The surface that this nanobody covers is a patchwork of strands, loops and a short helix on a DOMON-like domain-containing protein from an unclassified Halobacteriovorax. It mixes aromatic and aliphatic side chains with polar and charged ones. All structures and outcomes here are computed, so they forecast binding and do not measure it.

The target sequence, possibly one domain of the protein: MTYSLIPFKRNETSLEVLASASIKTDLIELKYELSGPLESIMIPDEVSRDRKIGLWESTCFEFFLLDKNSSSYYEFNFSPSGMWNCFFFKKSGNELSESPCQISKFEVDKGANYFELVIHIDLNSLNQEFQNIDEFLVNLTAVLEKEKLSYWALSHGLEKPNFHDFKTYVEIKKVR

The starting nanobody: EVQLVESGGGLVQAGGSLRLSCVASGIDSPFFYAAWYRQPPGNERDWVATIVLQYTLYADSVKGRFTVSRDNAKNTLYLQMNSLEPEDTATYYCWDYFLSIWGQGTLVTVSS

Folding the sequences together gives this model.
Amino acid sequence: MTYSLIPFKRNETSLEVLASASIKTDLIELKYELSGPLESIMIPDEVSRDRKIGLWESTCFEFFLLDKNSSSYYEFNFSPSGMWNCFFFKKSGNELSESPCQISKFEVDKGANYFELVIHIDLNSLNQEFQNIDEFLVNLTAVLEKEKLSYWALSHGLEKPNFHDFKTYVEIKKVR
Amino acid sequence: EVQLVESGGGLVQAGGSLRLSCVASGIDSPFFYAAWYRQPPGNERDWVATIVLQYTLYADSVKGRFTVSRDNAKNTLYLQMNSLEPEDTATYYCWDYFLSIWGQGTLVTVSS
């Protein structure tokens, strides 16, 4: 399913931001696409596939995967530089940690007027209870750096760009 | 105008404690998603701690010694620093994710 992401405050731009997610028995497939005038957007060059905290400080694509029953969720951060991270927010006990995660595909393709990022996440590398869920709530988001950061998501609340607001999430059923 | 102002820095002996404060003005409900960073003299700015919703996360070098918290009624973010070491010497900055702004910093010097 492909979504057109919405900037929190509309501004004058011809930029289109698309994101898609597909959840299969063993695999989560993500794609992010930018099209339009990219010359003013900071898109960092490839550096490494290391995990890093703080990627949200610049251009960064994010994926949120929520278990409705426990209200526990993952946040994934993906930088065009190839650096990434995966955090688990455990509702019971209000715990946050960097989580084990295997990324089986991390591919960047860019040009003057387009950018594409393809990510495959091994679902079996996540917590066991998430492997047994058939229907997830998800969010697909982007932070884009121009002169300031802009915040893009499936939808937004009225007051601030809050990617952790579960009311903005959509249901995705596991397919096989 | 929205501003972040850090305070509480100073000179302290190794093994001592300090509590840093970061006060936000010109905004409602700051520090929903916020962080502390530090910049040692002549070095790059390093991440120290993050608070998002009710969750916290710490750099390995400060785990068990530092605690981040916030007081919504006072629009204030705190960093409690215990068992300070000379390696903790730095200018400490607070950061709010949604505003994408930094404070001006507060200097902490830990003497041996």

Residues are numbered sequentially along each chain, without an antibody numbering scheme. Each mutant is made from, and compared with, the working design, meaning the best so far.

With lysine in place of Tyr33 in CDR1, the binder appears in the model to outbind the starting design. The tyrosine lies against the target's His164, whereas the lysine runs along the target's Trp56 and forms a salt bridge with its Glu75. The binder's Leu53 takes up contact with His164, and its Phe98 loses the target's Asn162. A long, positively charged side chain probably suits a site with an acid beside an aromatic ring. Lys33 joins the working design.

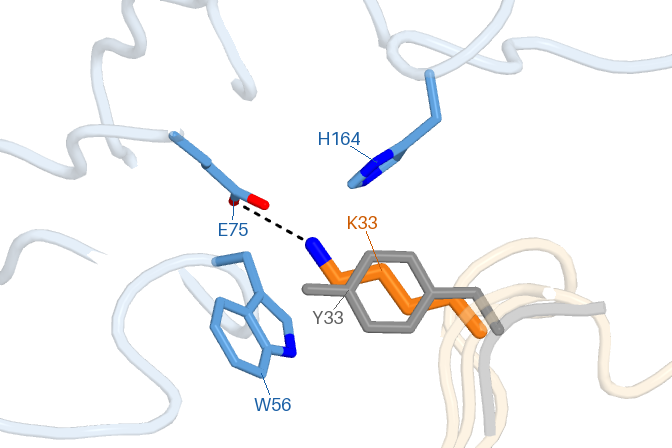
Lysine (orange, the new side chain) in place of Tyr33 (gray, the old one), with the target's Trp56, Glu75 and His164 in blue. These views use one predicted model apiece and draw its polar contacts as dashes; only those that persist from model to model count as bonds in the text.

Once valine is put in place of Ser100 in CDR3, the predicted interaction with the target is undermined. Serine touches the target's Leu149, and valine touches both Leu149 and Tyr151. The added contact brings no benefit, and the contacts do not explain the loss. Ser100 stays.

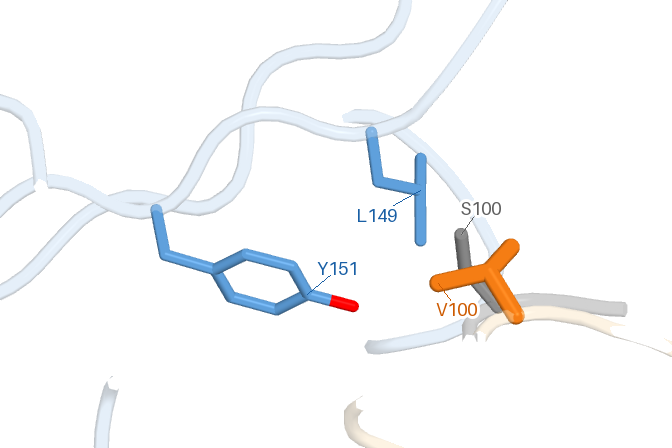
Valine in place of Ser100, with the target's Leu149 and Tyr151.

The mutant with tyrosine in place of Lys33 and phenylalanine in place of Leu57 in CDR2 is predicted to bind far less tightly than the working design. It cannot be placed reliably on the target, so its contacts are unknown. Tyrosine lacks the charge that pairs Lys33 with the target's Glu75, and phenylalanine may be too bulky where Leu57 meets the target's Phe87, Leu96 and Ser97. Neither change is kept.

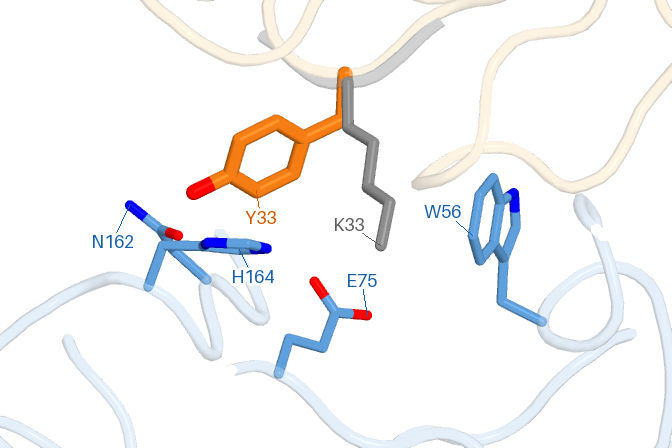
Tyrosine in place of Lys33, laid onto the earlier design's pose, with the target's Trp56, Glu75, Asn162 and His164.

Asparagine in place of Tyr55 in CDR2, with leucine in place of Tyr97 in CDR3: a probable large impairment of predicted binding. The model finds no dependable arrangement for this complex. In the working design, Tyr55 spreads over the target's Phe89, Asn94, Glu95 and Leu96, while Tyr97 lies against its Trp56 and Tyr151. Giving up both rings plausibly costs too much contact surface, though the blame cannot be divided. Both tyrosines stay.

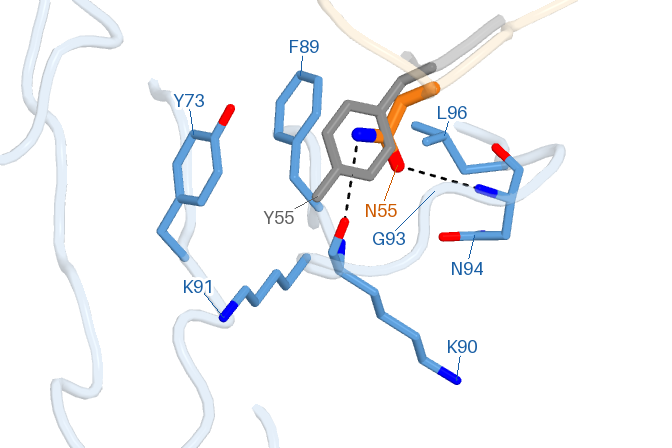
Asparagine in place of Tyr55, with target residues including Phe89, Asn94 and Leu96.

With aspartate in place of Pro30 in CDR1 and leucine in place of Phe98 in CDR3, the binder appears in the model to outbind the working design. Proline has no stable partner, but aspartate forms a salt bridge with the target's Lys160, while the backbone hydrogen bond from the binder's Ser29 to that lysine disappears. Leucine preserves the phenylalanine's contacts with the target's Lys160 and Pro161. The charge pair is an attractive explanation, but this mutant does not separate the changes. Both are carried forward.

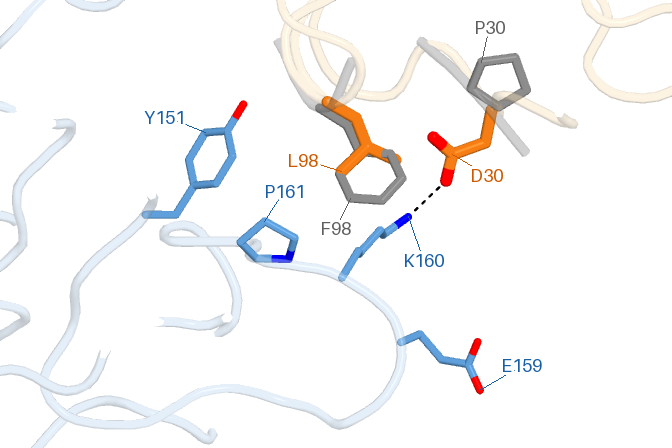
Leucine in place of Phe98 and aspartate in place of Pro30, with the target's Tyr151, Glu159, Lys160 and Pro161.

Once CDR3 has phenylalanine in place of Tyr97 and alanine in place of Leu99, the predicted interaction is strengthened. Phenylalanine retains the contacts with the target's Trp56 and Tyr151, including a backbone hydrogen bond to the latter, and adds Val143 and Phe163. A ring without a hydroxyl may settle better among these nonpolar groups. Leu99 only grazes the target's Lys148, and alanine makes no lasting contact. The binder also gains hydrogen bonds from Lys33 to the target's His164 and from the Leu98 backbone to Tyr151. The changes share the credit, and both enter the working design.

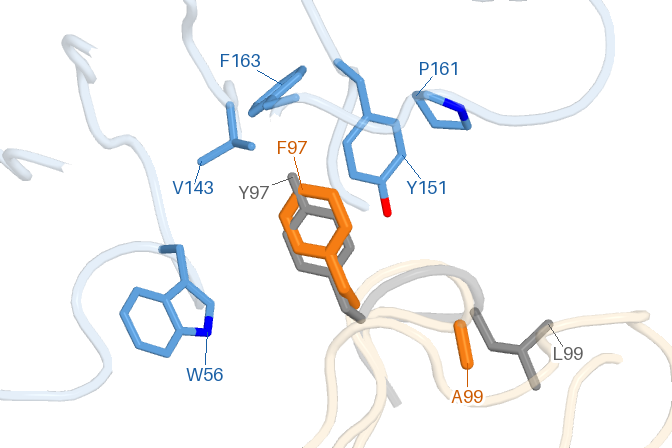
Phenylalanine in place of Tyr97 and alanine in place of Leu99, with the target's Trp56, Val143, Tyr151 and Phe163.

The mutant with alanine in place of Lys33 and methionine in place of Leu57 is expected to bind far less tightly than the working design. Alanine loses the lysine's hold on the target's Trp56, Glu75 and His164. Methionine keeps the target's Phe87 and Leu96 and adds its Ile53 and Ser97, while nearby CDR2 contacts rearrange. The missing lysine is the likelier cause. Both changes are dropped.

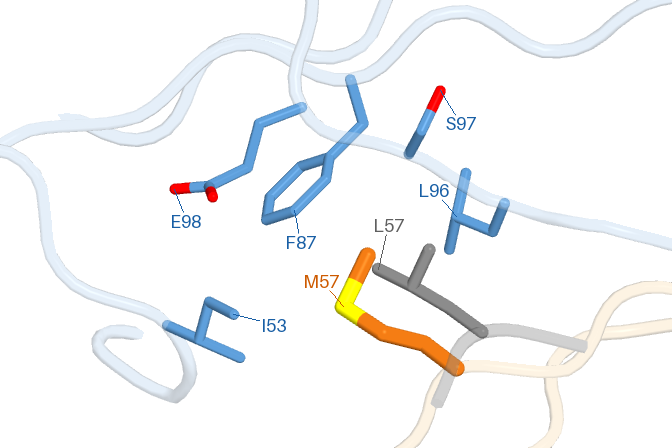
Methionine in place of Leu57, with the target's Ile53, Phe87, Leu96 and Ser97.

Glutamate in place of Asp30, with methionine in place of Tyr55: a probable large impairment of modelled binding. Glutamate still pairs with the target's Lys160, and methionine covers the tyrosine's partners plus the target's Lys90. The binder's Gln54 loses its hydrogen bond to the target's Asn94, but so similar a set of contacts hardly explains so large a drop. The working design stands.

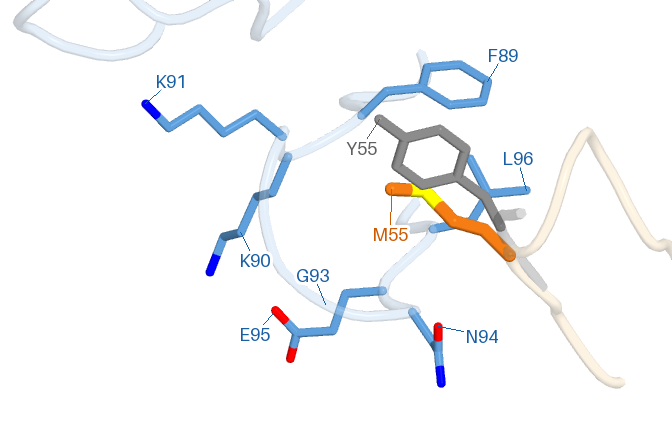
Methionine in place of Tyr55, with target residues including Phe89, Lys90, Asn94, Glu95 and Leu96.

With tyrosine in place of both Phe32 and Lys33 in CDR1, the binder appears in the model to underperform the working design by a wide margin. Tyr32 keeps the phenylalanine's contacts with the target's Lys160 and Asn162 and adds a hydrogen bond to its Pro161 backbone. Tyr33 touches the target's Trp56 but forfeits the bonds to Glu75 and His164, a loss that probably outweighs any gain next door. Neither change is adopted.

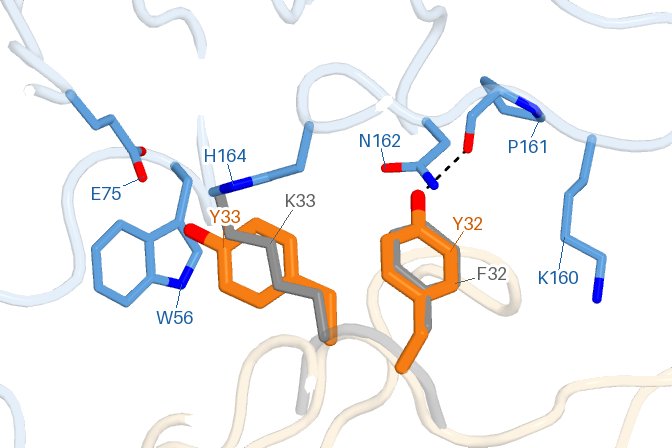
Tyrosines in place of Phe32 and Lys33, with the target's Trp56, Glu75, Lys160, Pro161, Asn162 and His164.

Once CDR2 has glutamine in place of Leu53 and lysine in place of Tyr55, the predicted interaction is preserved at about the working design's level. Glutamine rests against the target's His164, as leucine does. Lysine spans the tyrosine's patch and hydrogen bonds to the target's backbone at Lys90, Ser92 and Gly93, which may make up for the ring. The binder's Gln54 again releases the target's Asn94, so that contact seems dispensable. Without a gain, the working design stays as it is.

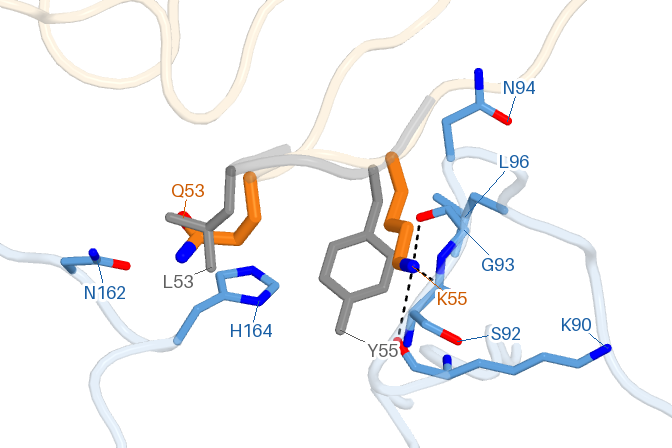
Lysine in place of Tyr55 and glutamine in place of Leu53, with target residues including Lys90, Ser92, Gly93 and His164.

The mutant with glycine in place of Asp30 is predicted to bind less tightly than the working design. The salt bridge to the target's Lys160 vanishes, and the binder's Phe32 loses that residue too, while its Lys33 lets go of the target's His164. This lone change supports a real contribution from the aspartate, although glycine may also loosen the loop. Asp30 is retained.

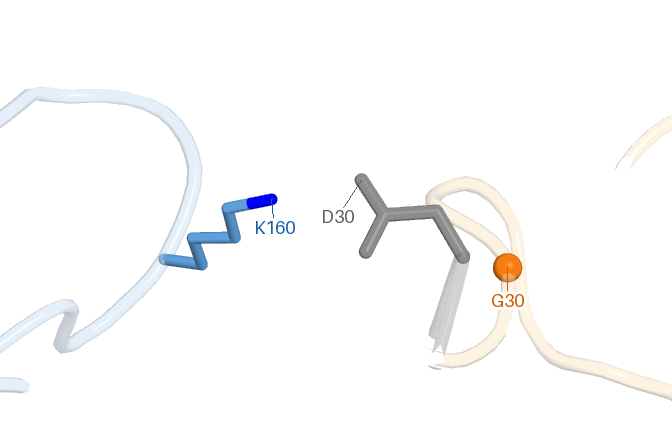
Glycine in place of Asp30, with the target's Lys160.

Phenylalanine in place of Lys33: a probable large impairment of predicted binding. The ring only brushes the target's His164, and the lysine's links to Trp56 and Glu75 are gone. The binder's Leu98 also loses its backbone hydrogen bond to the target's Tyr151. Nonpolar bulk seems a poor substitute for charge here, and the lysine stays.

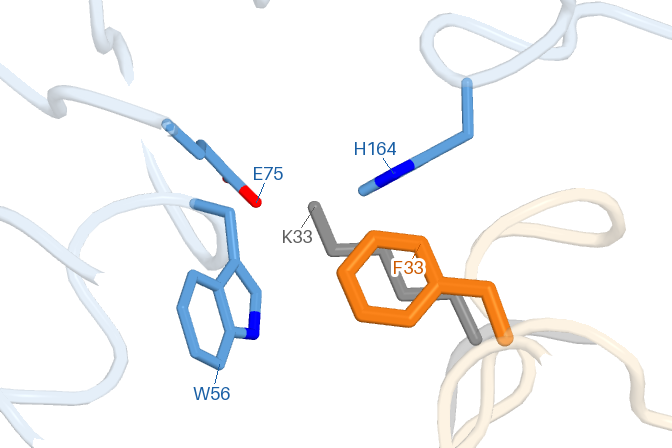
Phenylalanine in place of Lys33, with the target's Trp56, Glu75 and His164.

With leucine in place of Val52 in CDR2 and isoleucine in place of Leu98, the binder appears in the model to fall far short of the working design. Its position on the target is too uncertain to yield contacts. Val52 ordinarily sits against the target's Phe89 and His164, and Leu98 against its Lys160 and Pro161. Extra length at the first site or branching near the backbone at the second could spoil the fit. Both changes are set aside.

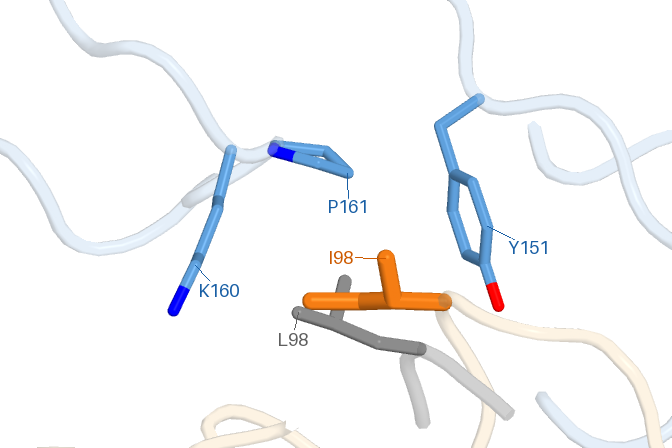
Isoleucine in place of Leu98, with the target's Tyr151, Lys160 and Pro161.

Once tyrosine alone is put in place of Lys33, the predicted interaction is severely undermined. The ring touches the target's Trp56, but the Glu75 salt bridge and His164 hydrogen bond disappear, as does the backbone bond from the binder's Leu98 to the target's Tyr151. This reversal suggests that losing the lysine could by itself account for the earlier double mutants carrying Tyr33. Lys33 remains.

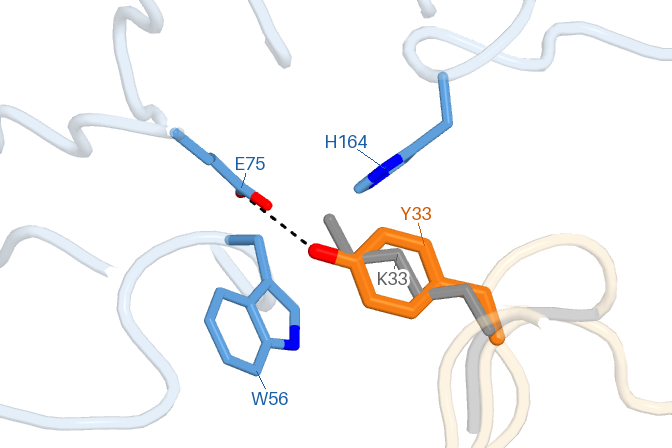
Tyrosine in place of Lys33, with the target's Trp56, Glu75 and His164.

The mutant with glutamate in place of Gln54 and tryptophan in place of Thr56, both in CDR2, is expected to bind about as tightly as the working design. Position 54 now bonds to the target's Asn94 through its backbone. Whereas threonine just skims the target's Leu96, tryptophan lies against Asn94 and Glu95 and forms backbone hydrogen bonds with Asn94 and Leu96. The binder's Tyr55 loses Glu95 and Leu96, so gains and losses may cancel. Neither change is taken up.

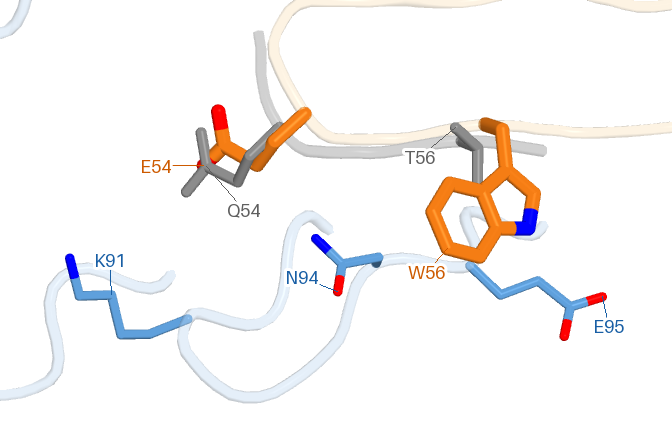
Tryptophan in place of Thr56 and glutamate in place of Gln54, with the target's Lys91, Asn94 and Glu95.

Phenylalanine in place of Asp28 in CDR1, with proline in place of Thr56: a probable wash for predicted binding. Asp28 makes only glancing contact with the target's Lys160, and phenylalanine finds no consistent partner. Proline, like threonine, stays at the fringe, lightly touching the target's Asn94 and Leu96. These peripheral positions apparently contribute little, and the working design is unchanged.

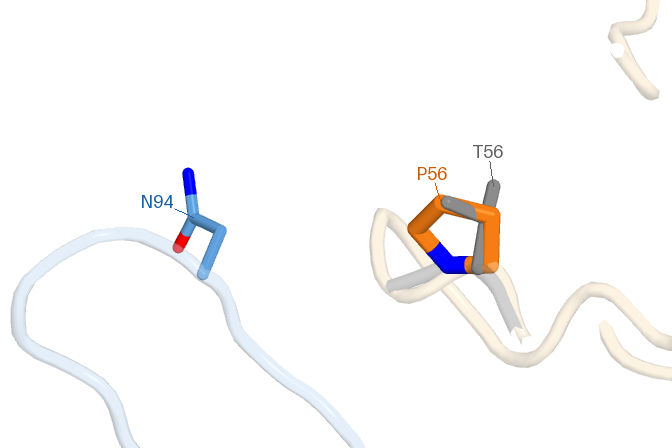
Proline in place of Thr56, with the target's Asn94.

With isoleucine in place of Leu53 and glycine in place of Leu98, the binder appears in the model to underperform the working design badly. Isoleucine only grazes the target's Tyr73 and His164, weakening the leucine's contact with the histidine. Glycine gives up the close fit against the target's Lys160 and Pro161 and the backbone bond to Tyr151. Both sites lose contact, so either may contribute. Both leucines stay.

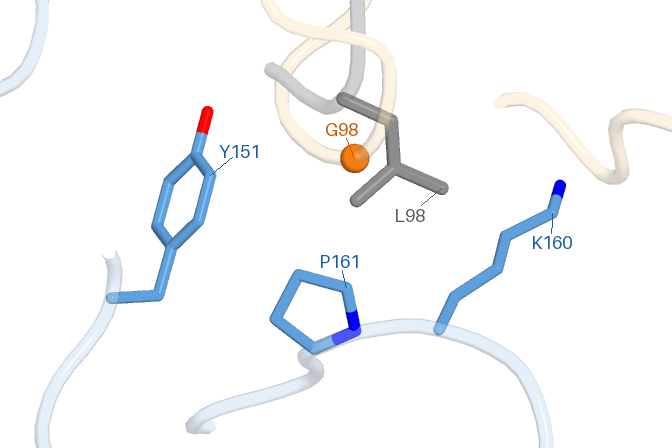
Glycine in place of Leu98, with the target's Tyr151, Lys160 and Pro161.

Once proline is put in place of Tyr55 and serine in place of Phe97, the predicted interaction is greatly undermined. No trustworthy model of the complex emerges. Proline is too short to span the tyrosine's patch around the target's Phe89 and Leu96, and serine presumably leaves the hollow by its Trp56, Val143, Tyr151 and Phe163 unfilled. Neither change is kept.

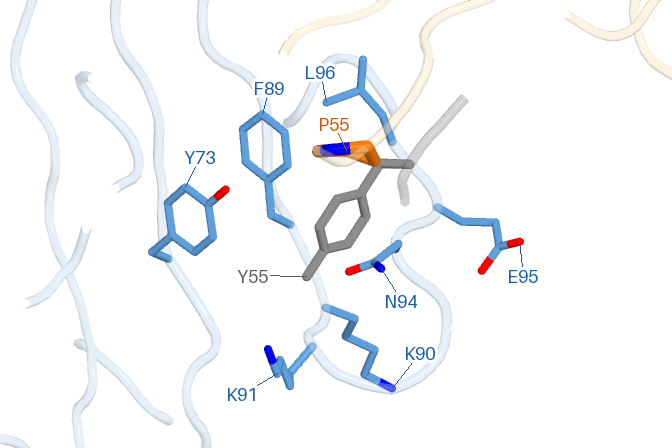
Proline in place of Tyr55, with target residues including Phe89, Asn94, Glu95 and Leu96.

The best design overall carries Asp30, Lys33, Phe97, Leu98 and Ala99. It is predicted to bind far better than the starting nanobody, with a confidently modelled interface.

Its sequence: EVQLVESGGGLVQAGGSLRLSCVASGIDSDFFKAAWYRQPPGNERDWVATIVLQYTLYADSVKGRFTVSRDNAKNTLYLQMNSLEPEDTATYYCWDFLASIWGQGTLVTVSS

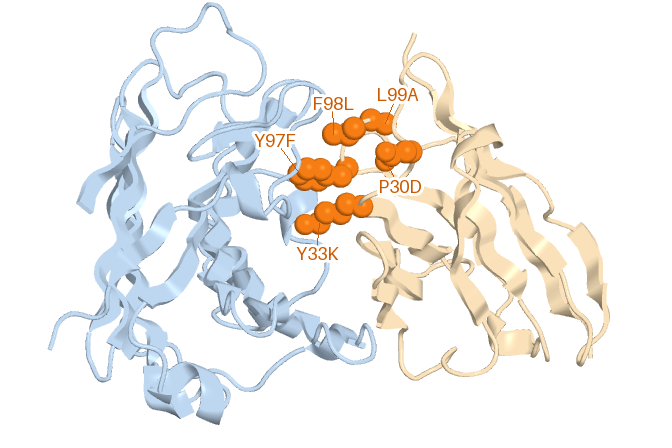
The whole final complex, with the target in pale blue, the binder in pale orange and side chains that differ from the start as orange spheres.

Against this target, the predictions most clearly favor lysine at binder position 33, where it reaches the target's Glu75, Trp56 and His164. They also favor aspartate at binder position 30, facing the target's Lys160. In CDR3, they point to phenylalanine at 97 for the nonpolar pocket of the target's Trp56, Val143, Tyr151 and Phe163, and leucine at 98 against its Lys160 and Pro161, though both arrive alongside other changes.

In CDR2, the favored design has Val52 and Leu57 on the nonpolar surface around the target's Phe87, Phe89 and Leu96. Binder position 55 seems to accept a long side chain with a polar tip, tyrosine or lysine, while 28, 54 and 56 look tolerant. The binder's Tyr37, Trp47, Trp95 and Trp102 contact the target's Ile53, Trp56 and Glu57, but are never varied.

The predictions argue against aromatic residues at binder position 33, glycine at 30 and valine at 100. On the weaker evidence of paired changes, they also discourage alanine at 33, leucine at 52, asparagine, methionine or proline at 55, leucine or serine at 97, and isoleucine or glycine at 98. They favor matched charges and a close nonpolar fit over simply adding contacts.